# Designing a nanobody against a Saganbacteria nucleotidyltransferase domain

The nanobody covers a patch of helix, strand and loop where hydrophobic side chains lie among charged ones. Its target is a polymerase beta nucleotidyltransferase domain-containing protein from Saganbacteria. All structures and changes in binding described here are computed, not measured.

Target: MVNPASEKILSDVKVIVLRVILNYLPQKNVFIFLFGSQVSKEEFSASDIDVGLLCDDKVDNSILVKIKDEIAEKVRTLRHIDLIDFNTVNDKLFLESALRRIIIWHETPKSKIYLDNLKKRLGV

Starting nanobody: QVQLQESGGGLVQAGGSLRLSCAASGTTSSFSIMGWYRQAPGKERELVASINILDIPNYADSVKGRFTISRDNAKNTVYLQMNSLKPEDTAVYYCAVALGFRGYGVEAYDYWGQGTQVTVSS

Predicted starting complex, target first:
């Protein structure tokens, strides 16, 4: 079960994470989502906050590092924020497990194209 | 404001087939999960099948090989093809969807349909 304090922390994290990512990626055609333990837990959400992103191609690593650094600086929580560019992930089992259930934080109409490209890579 | 409309239920003889449909309206958002649940009289509501954002399905053991879930993202519609039906499949079937607006709550799905009766006679 998620208590009100945990929901507030996650909501505050979402606002900061979205602002940072969208500021560095001027296209604003990025699919951003929560995955992992924060999505699957019913109670006590003390684990890492796993955030995924998906664009038309890989985000430049130097930009991704800057995004991660600014998120770490601005988000003041005891939980680690893990940011993963899903275009860099080749492990099919990881992709299927992580995307089994997600919470969508940001989408555009182009998100379907990005998801379709990922499905092709997975063979689904 | 999301509305779910199920269709395709009815009476069928054992060994027969039915196709359930559930159309979602009132939103343009993508659904992270869509699913079908069922409830027989005196029993708890149970998962039948779900399908995620990658269109990867998950089935209850009791229906594997007989039922197929699919979705049409352009129509925001989920389907359940039910083949080789058995009397024990008799239940009210509910459509459910998750939009991903909520954090971790009591329930995985945000919206539920009214249900459609499936009755399988021997």
């Amino acid at each position: 079960m998620v208590n009100p304090a945990s929901e507030k922390i996650l909501s505050d994290v979402k606002v900061i994470v979205l602002r940072v990512i969208l500021n560095y990626l001027p296209q604003k055609n990025v699919f951003i989502f929560l995955f992992g333990s924060q999505v699957s837990k019913e109670e006590f959400s003390a684990s890492d906050i796993d955030v995924g992103l998906l664009c038309d191609d890989k985000v430049d690593n130097s930009i991704l590092v800057k995004i991660k650094d600014e998120i770490a600086e601005k988000v003041r929580t005891l939980r680690h924020i893990d940011l993963i560019d899903f275009n860099t992930v080749n492990d099919k089992l990881f992709l299927e497990s992580a995307l089994r259930r997600i919470i969508i934080w940001h989408e555009t109409p182009k998100s379907k194209i990005y998801l379709d490209n990922l499905k092709k890579r997975l063979g689904v | 404001q999301v509305q779910l409309q199920e269709s395709g239920g009815g009476l069928v003889q054992a060994g027969g087939s039915l196709r359930l449909s559930c159309a979602a309206s009132g939103t343009t958002s993508s659904f992270s999960i869509m699913g079908w649940y069922r409830q027989a009289p005196g029993k708890e509501r149970e998962l039948v099948a779900s399908i995620n954002i990658l269109d990867i399905p998950n089935y209850a053991d009791s229906v594997k090989g007989r039922f197929t879930i699919s979705r049409d993202n352009a129509k925001n519609t989920v389907y359940l093809q039910m083949n080789s039906l058995k009397p024990e499949d008799t239940a009210v079937y509910y459509c459910a969807v998750a939009l991903g607006f909520r954090g971790y709550g009591v329930e995985a799905y945000d919206y539920w349909g009214q249900g459609t009766q499936v009755t399988v006679s021997s």

Numbering runs sequentially along each chain, without an antibody scheme. Every swap is in the nanobody, and each design is compared with the parent, the best design so far.

At the start, the binder's CDR1 loop hydrogen-bonds through Ser30 to target Glu107. In CDR2, Asn52 hydrogen-bonds to the backbone of target Arg100, Ile53 rests on target Ile102 and Leu115, Leu54 meets target Leu99, and Asp55 forms a salt bridge with target Lys119.

## Design 1: Asn58Gln

Asn58Gln, in CDR2, is expected to leave affinity about the same. Asparagine has no lasting contact with the target, and glutamine, one carbon longer, only grazes target Arg100. The parent is unchanged.

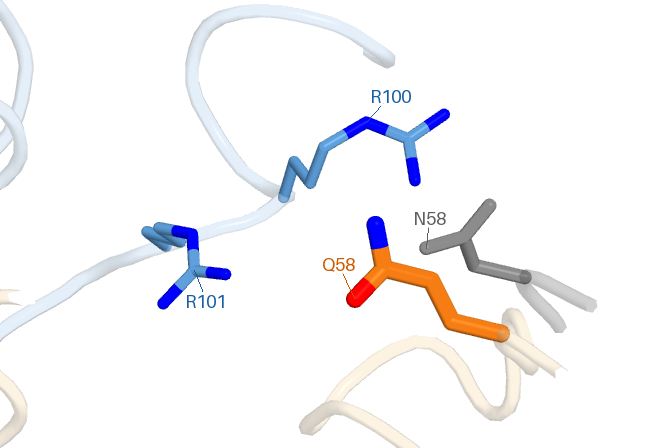
Asn58Gln near target Arg100 and Arg101, with the old side chain gray, the new one orange and target residues blue. The close-ups each come from a single predicted structure, whose polar contacts are dashed; the discussion ignores those that don't recur across predictions.

## Design 2: Ser32Ile

Ser32Ile, in CDR1, is expected to reduce affinity sharply. Serine lightly touches target Ile102, whereas the isoleucine variant cannot be placed reliably on the target. A hydrophobic neighbor does not guarantee room for a branched side chain, and crowding may be the problem. The swap is dropped.

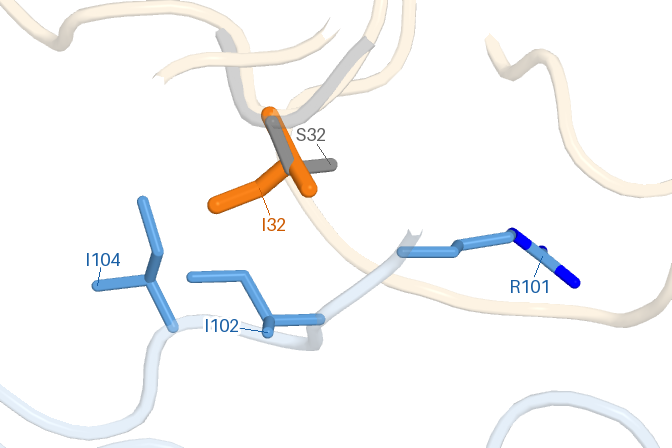
Ser32Ile laid onto the parent's pose, with target Arg101, Ile102 and Ile104.

## Design 3: Ser30Lys

A large reduction in affinity is expected from Ser30Lys, in CDR1. Serine hydrogen-bonds to target Glu107 through both backbone and side chain; with lysine, no dependable complex emerges. Although lysine complements glutamate in charge, it probably cannot reproduce that short-range geometry. Serine stays.

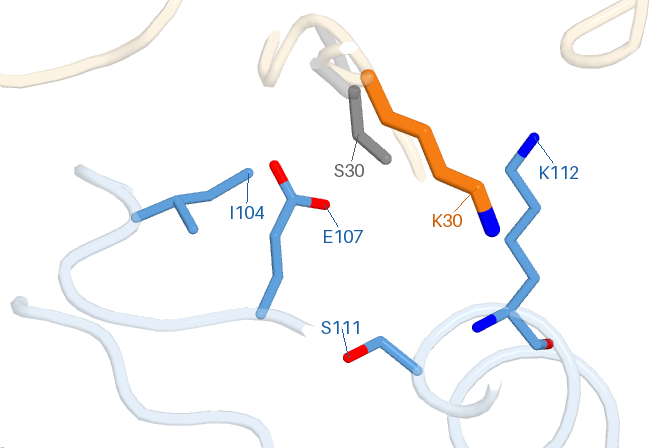
Ser30Lys laid onto the parent's pose, with target Ile104, Glu107, Ser111 and Lys112.

## Design 4: Gly100Asp

Gly100Asp, in CDR3, is expected to reduce affinity greatly. The glycine just brushes target Ile103, and the variant's position on the target is uncertain. Aspartate would put both bulk and charge beside a hydrophobic residue, and either could be costly. The parent stands.

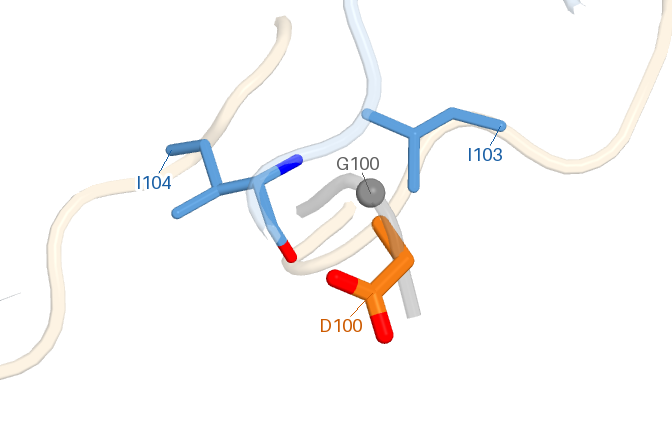
Gly100Asp beside target Ile103 and Ile104.

## Design 5: Gly100Leu

Gly100Leu is also expected to reduce affinity greatly. Leucine should suit target Ile103 chemically, yet glycine's light contact again gives way to an unresolved binding mode. Charge therefore seems not to be the whole story: the loop may need glycine's small size or backbone freedom. Glycine is kept.

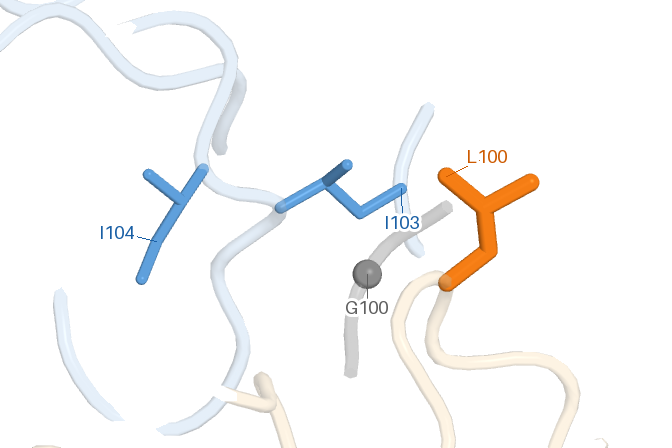
Gly100Leu beside target Ile103 and Ile104.

## Design 6: Gly105Glu

With Gly105Glu, in CDR3, expected affinity falls steeply. This glycine makes no sustained target contact, so lost contacts cannot explain why the variant has no clear placement. Repulsion from target Glu42 or a changed loop shape are possibilities. The swap is set aside.

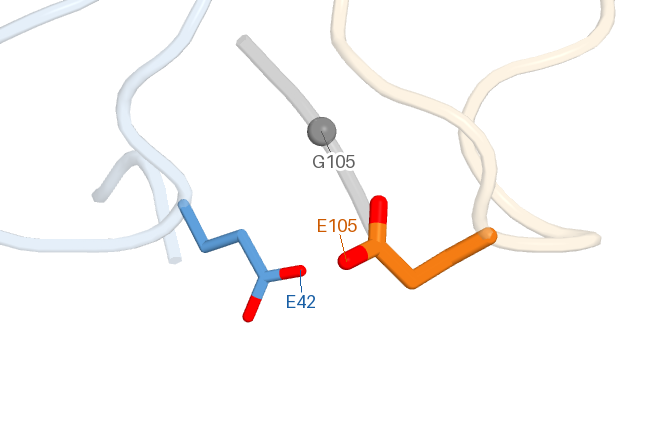
Gly105Glu laid onto the parent's pose, with target Glu42.

## Design 7: Leu54Gly, Gly100Ser and Gly103Trp

Together, Leu54Gly in CDR2 and Gly100Ser and Gly103Trp in CDR3 are expected to reduce affinity severely. In the parent, Leu54 lies against target Leu99, Gly100 skims target Ile103, and Gly103 has no regular partner. The variant yields no trustworthy complex. It removes a hydrophobic side chain and fills two glycine positions, so the cause cannot be isolated. None is kept.

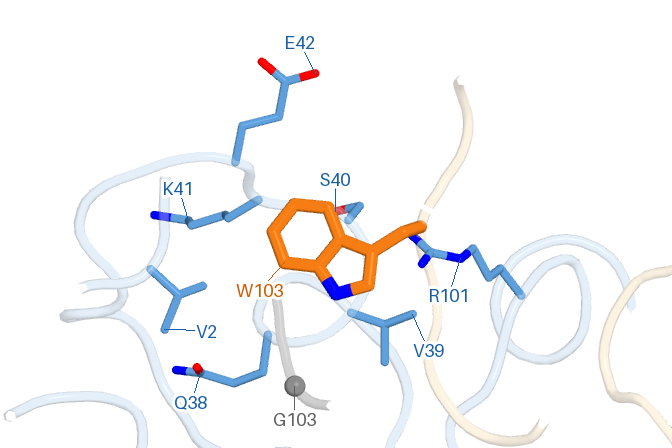
Gly103Trp laid onto the parent's pose, with target Val2, Gln38 through Glu42, and Arg101.

## Design 8: Ser29Ile

Ser29Ile, in CDR1, is expected to reduce affinity by a wide margin. Serine has only a glancing contact with target Glu107, and the variant finds no convincing fit. A bulky nonpolar group may suit this acidic neighbor poorly or disturb the adjacent binder Ser30. The parent remains.

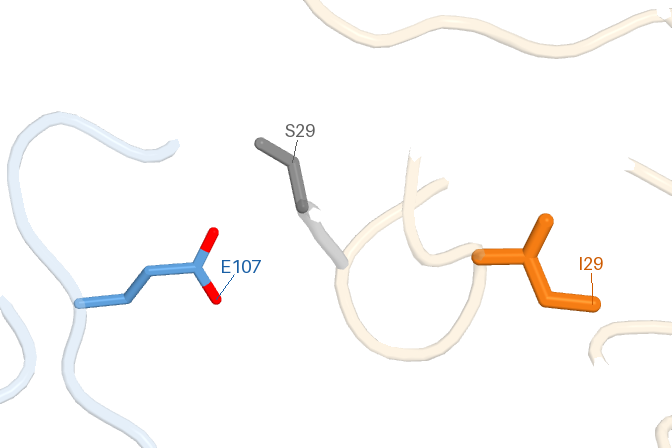
Ser29Ile laid onto the parent's pose, with target Glu107.

## Design 9: Leu54Val

Leu54Val, in CDR2, is expected to enhance affinity. Leucine rests on target Leu99 alone, while valine reaches Leu99, Leu115, Lys119 and Leu122. The neighboring binder Asp55 also settles against target Lys119.

A smaller side chain thus touches more of the target. Compact valine plausibly lets the loop sit closer among the leucines and the hydrocarbon stem of the lysine. This design becomes the parent.

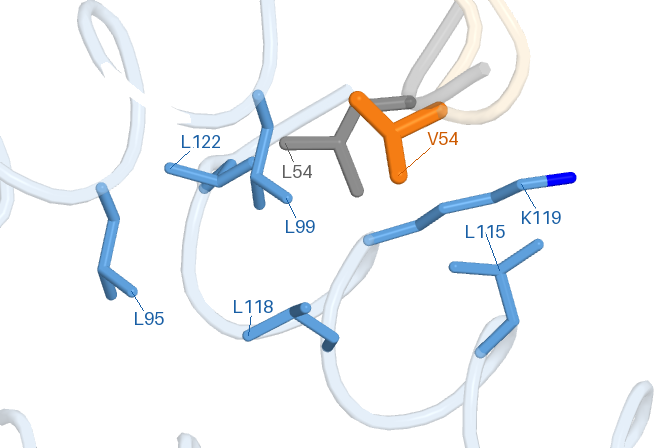
Leu54Val among target Leu95, Leu99, Leu115, Leu118, Lys119 and Leu122.

## Design 10: Asn58Gln

On the new parent, Asn58Gln is again expected to have little effect on affinity. Neither amide holds a contact with the target. Elsewhere, binder Asn52 loses its hydrogen bond to the backbone of target Arg100, and binder Arg102 loses a salt bridge with target Glu7, so a contact can vanish without shifting the overall prediction. The parent is retained.

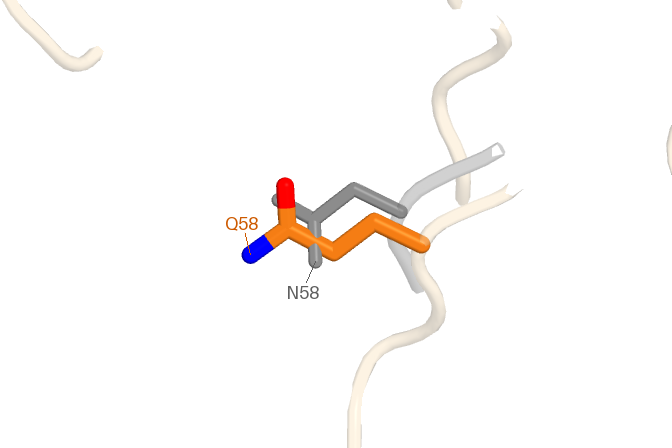
Asn58Gln, with no target residue close enough to draw.

## Design 11: Ser30Ala, Asn52Ser and Gly100Leu

Combining Ser30Ala, Asn52Ser and Gly100Leu, one in each CDR, is expected to reduce affinity drastically. The parent's Ser30 bonds to target Glu107, Asn52 bonds to the backbone of target Leu99 and Arg100, and Gly100 grazes target Ile103. The variant cannot be positioned with confidence. Gly100Leu was damaging alone and could suffice here, so the cost of losing the hydroxyl or the amide is unknown. All are discarded.

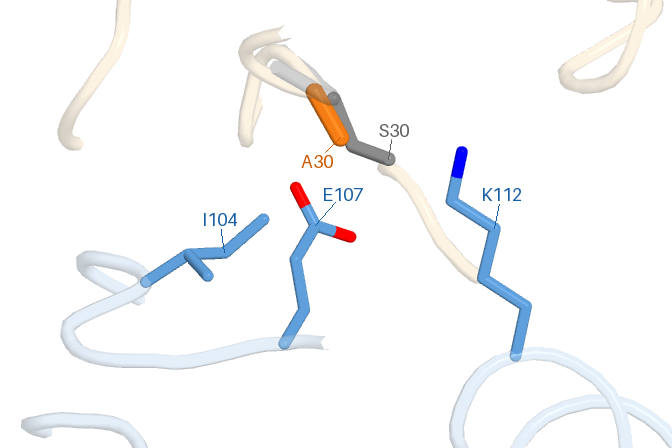
Ser30Ala laid onto the parent's pose, with target Ile104, Glu107 and Lys112.

## Design 12: Ile33Glu, Asn58Gln and Phe101Ile

Ile33Glu in CDR1, Asn58Gln in CDR2 and Phe101Ile in CDR3 are jointly expected to enhance affinity. Positions 33 and 58 previously had no stable contacts; now Glu33 lightly touches target Arg100 and Arg101, and Gln58 brushes Arg100. Binder Phe101 lay against target Arg101, whereas Ile101 only skims target Arg101 and Ile103. Binder Arg102 gains contact with target Leu10, while binder Tyr104 loses its hydrogen bond to the backbone of target Ser40 and its packing against target Arg101.

An acid near two arginines is an appealing explanation, but no swap can be credited separately. All three pass into the new parent.

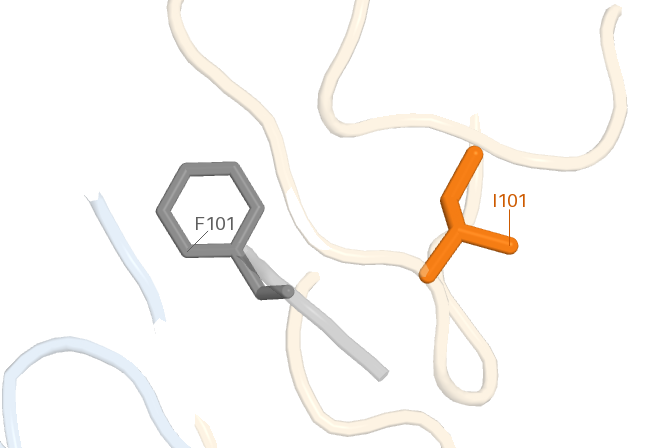
Phe101Ile, with the old binder laid onto the new pose and no target residue close enough to draw.

## Design 13: Gly100Ser

Gly100Ser is expected to reduce affinity. Serine brushes target Ile103 much as glycine does, and binder Ile101 gains packing against target Arg101. However, binder Arg102 loses its contact with target Val2, its salt bridge with Glu7 and its hydrogen bond to the Gln38 backbone. Even a small side chain appears to shift CDR3, with the cost showing two residues away. Glycine stays.

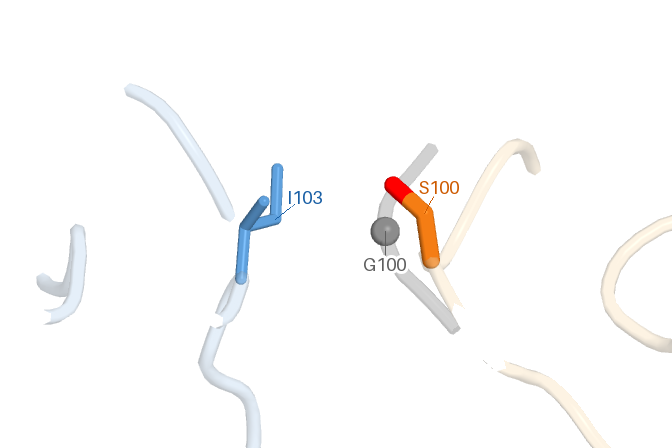
Gly100Ser beside target Ile103.

## Design 14: Val54Met, Gly100Thr and Tyr104His

A large reduction in affinity is expected from Val54Met in CDR2 with Gly100Thr and Tyr104His in CDR3. Methionine keeps target Leu99 and Lys119 but trades Leu122 for Leu115. Threonine presses on target Ile103 more than glycine does, and histidine, like tyrosine, only grazes target Ser40 and Arg101.

Binder Ile53 gains a backbone hydrogen bond to target Lys119, and binder Ile101 gains packing on target Arg101. Meanwhile, binder Ser32, Asn52 and Arg102 lose their packing against target Ile102, Arg100 and Leu10, respectively. The result fits the earlier sensitivity of binder position 100, though any of the swaps may contribute. The parent stands.

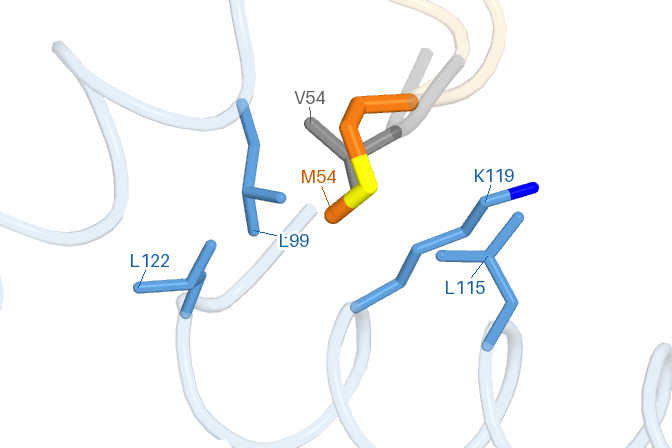
Val54Met among target Leu99, Leu115, Lys119 and Leu122.

## Design 15: Val106Gln

Val106Gln, in CDR3, is expected to enhance affinity. Neither residue keeps a contact with the target, so the interface does not explain the gain. An effect on loop shape or solvent exposure is conceivable. This design becomes the parent.

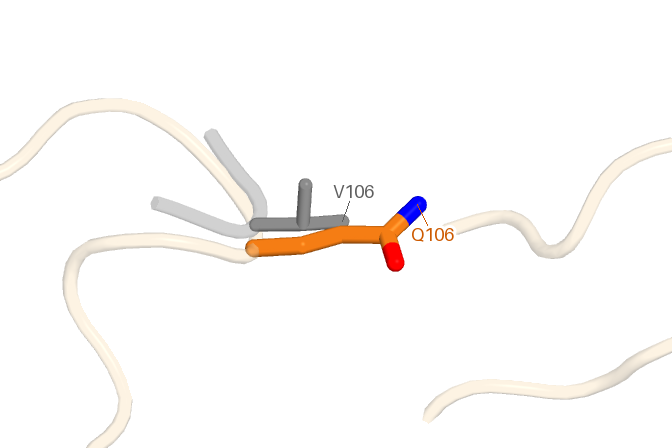
Val106Gln, with no target residue close enough to draw.

## Design 16: Ser30Pro

Ser30Pro is expected to reduce affinity sharply. Serine's hydrogen bonds to target Glu107 give way to a complex too uncertain to interpret. Proline has neither a hydroxyl nor a backbone NH to donate, and it constrains the loop. As with lysine and alanine, losing serine's bonding geometry is a plausible cost. Serine is retained.

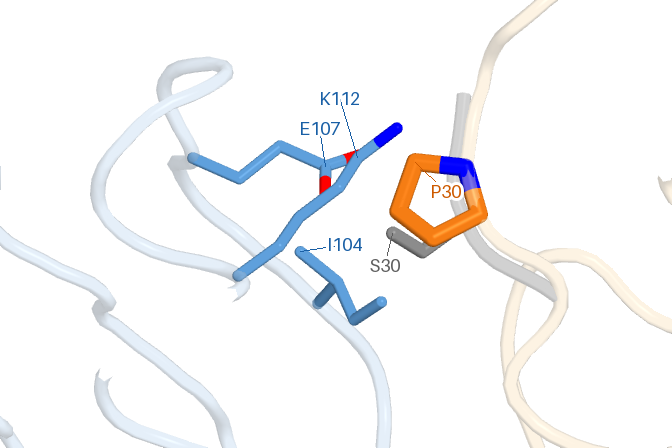
Ser30Pro laid onto the parent's pose, with target Ile104, Glu107 and Lys112.

## Design 17: Asp55Asn

Expected affinity is reduced by Asp55Asn, in CDR2. Aspartate lies against target Lys119 and forms a salt bridge with it, while asparagine makes only faint contact. Because the two are nearly the same size and shape, the negative charge is probably what matters. Aspartate stays.

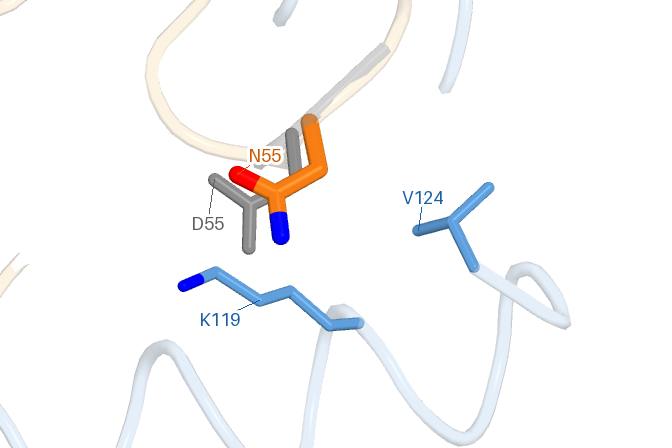
Asp55Asn near target Lys119 and Val124.

## Design 18: Val54Leu, Pro57Leu and Gly103Asp

Val54Leu and Pro57Leu in CDR2, with Gly103Asp in CDR3, are expected to reduce affinity greatly. In the parent, Val54 nestles against target Leu99, Lys119 and Leu122, Pro57 skims target Arg100, and Gly103 skims target Val39 and Arg101. The variant has no reliable placement. Leu54 was compatible with the starting complex, which suggests that replacing the loop-shaping proline or glycine contributes. None is carried forward.

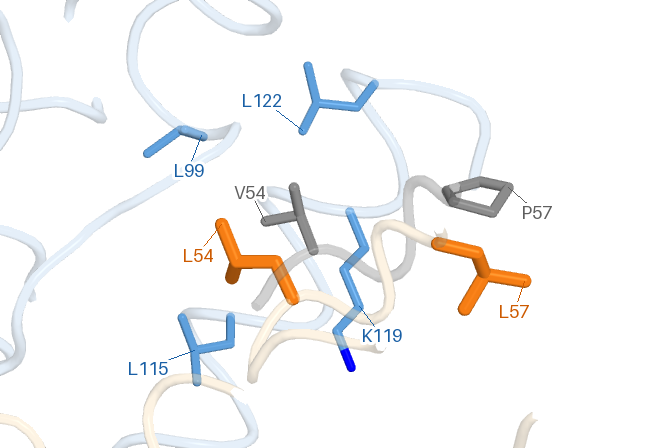
Val54Leu and Pro57Leu, with target Leu99, Leu115, Lys119 and Leu122.

## What this target wants from a binder

The best design overall is design 15, carrying Ile33Glu, Leu54Val, Asn58Gln, Phe101Ile and Val106Gln. Its expected affinity is far above that of the start, although its modelled interface is only moderately certain.

Final nanobody: QVQLQESGGGLVQAGGSLRLSCAASGTTSSFSEMGWYRQAPGKERELVASINIVDIPQYADSVKGRFTISRDNAKNTVYLQMNSLKPEDTAVYYCAVALGIRGYGQEAYDYWGQGTQVTVSS

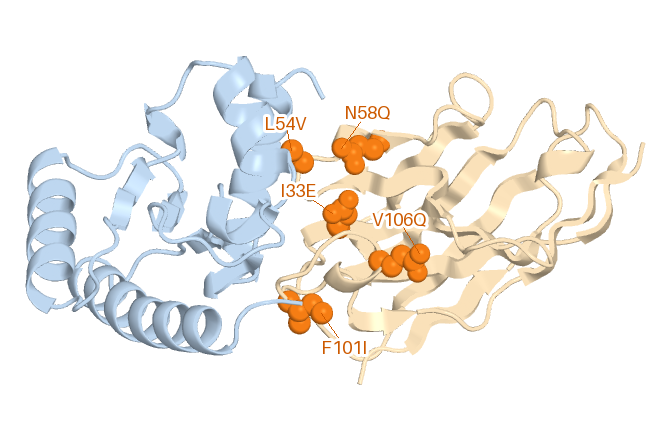
The whole final complex, with the target pale blue, the binder pale orange and side chains that differ from the start as orange spheres.

In CDR1, the predictions favor small polar side chains: Ser30 bonding to target Glu107, Ser32 bonding to the backbone of target Ile102, and Ser29 alongside. In the final model, binder Thr28 adds a backbone hydrogen bond to target Lys112, and Glu33 forms a salt bridge with target Arg101, though that acid was never tested alone.

In CDR2, they favor compact valine at position 54 against target Leu99, Lys119 and Leu122, and a negative charge at 55 for Lys119. Around these, Ile53 covers target Ile102 and Leu115, Ile56 meets target Glu96 and Val124, and Asn52 bonds to the target backbone. Position 58 accepts either amide.

In CDR3, they favor glycine at 100 and 105, and glutamine over valine at 106. Binder Arg102 spans target Val2, Glu7, Leu10, Gln38 and Ile103, using both its charge and its long stem, while Tyr104 rests on target Glu42.

The predictions argue against enlarging the CDR1 serines, neutralizing Asp55 or filling the CDR3 glycines, with the evidence at binder Gly103 coming only from combined swaps. On this surface, they favor close fit and well-placed charge over added bulk.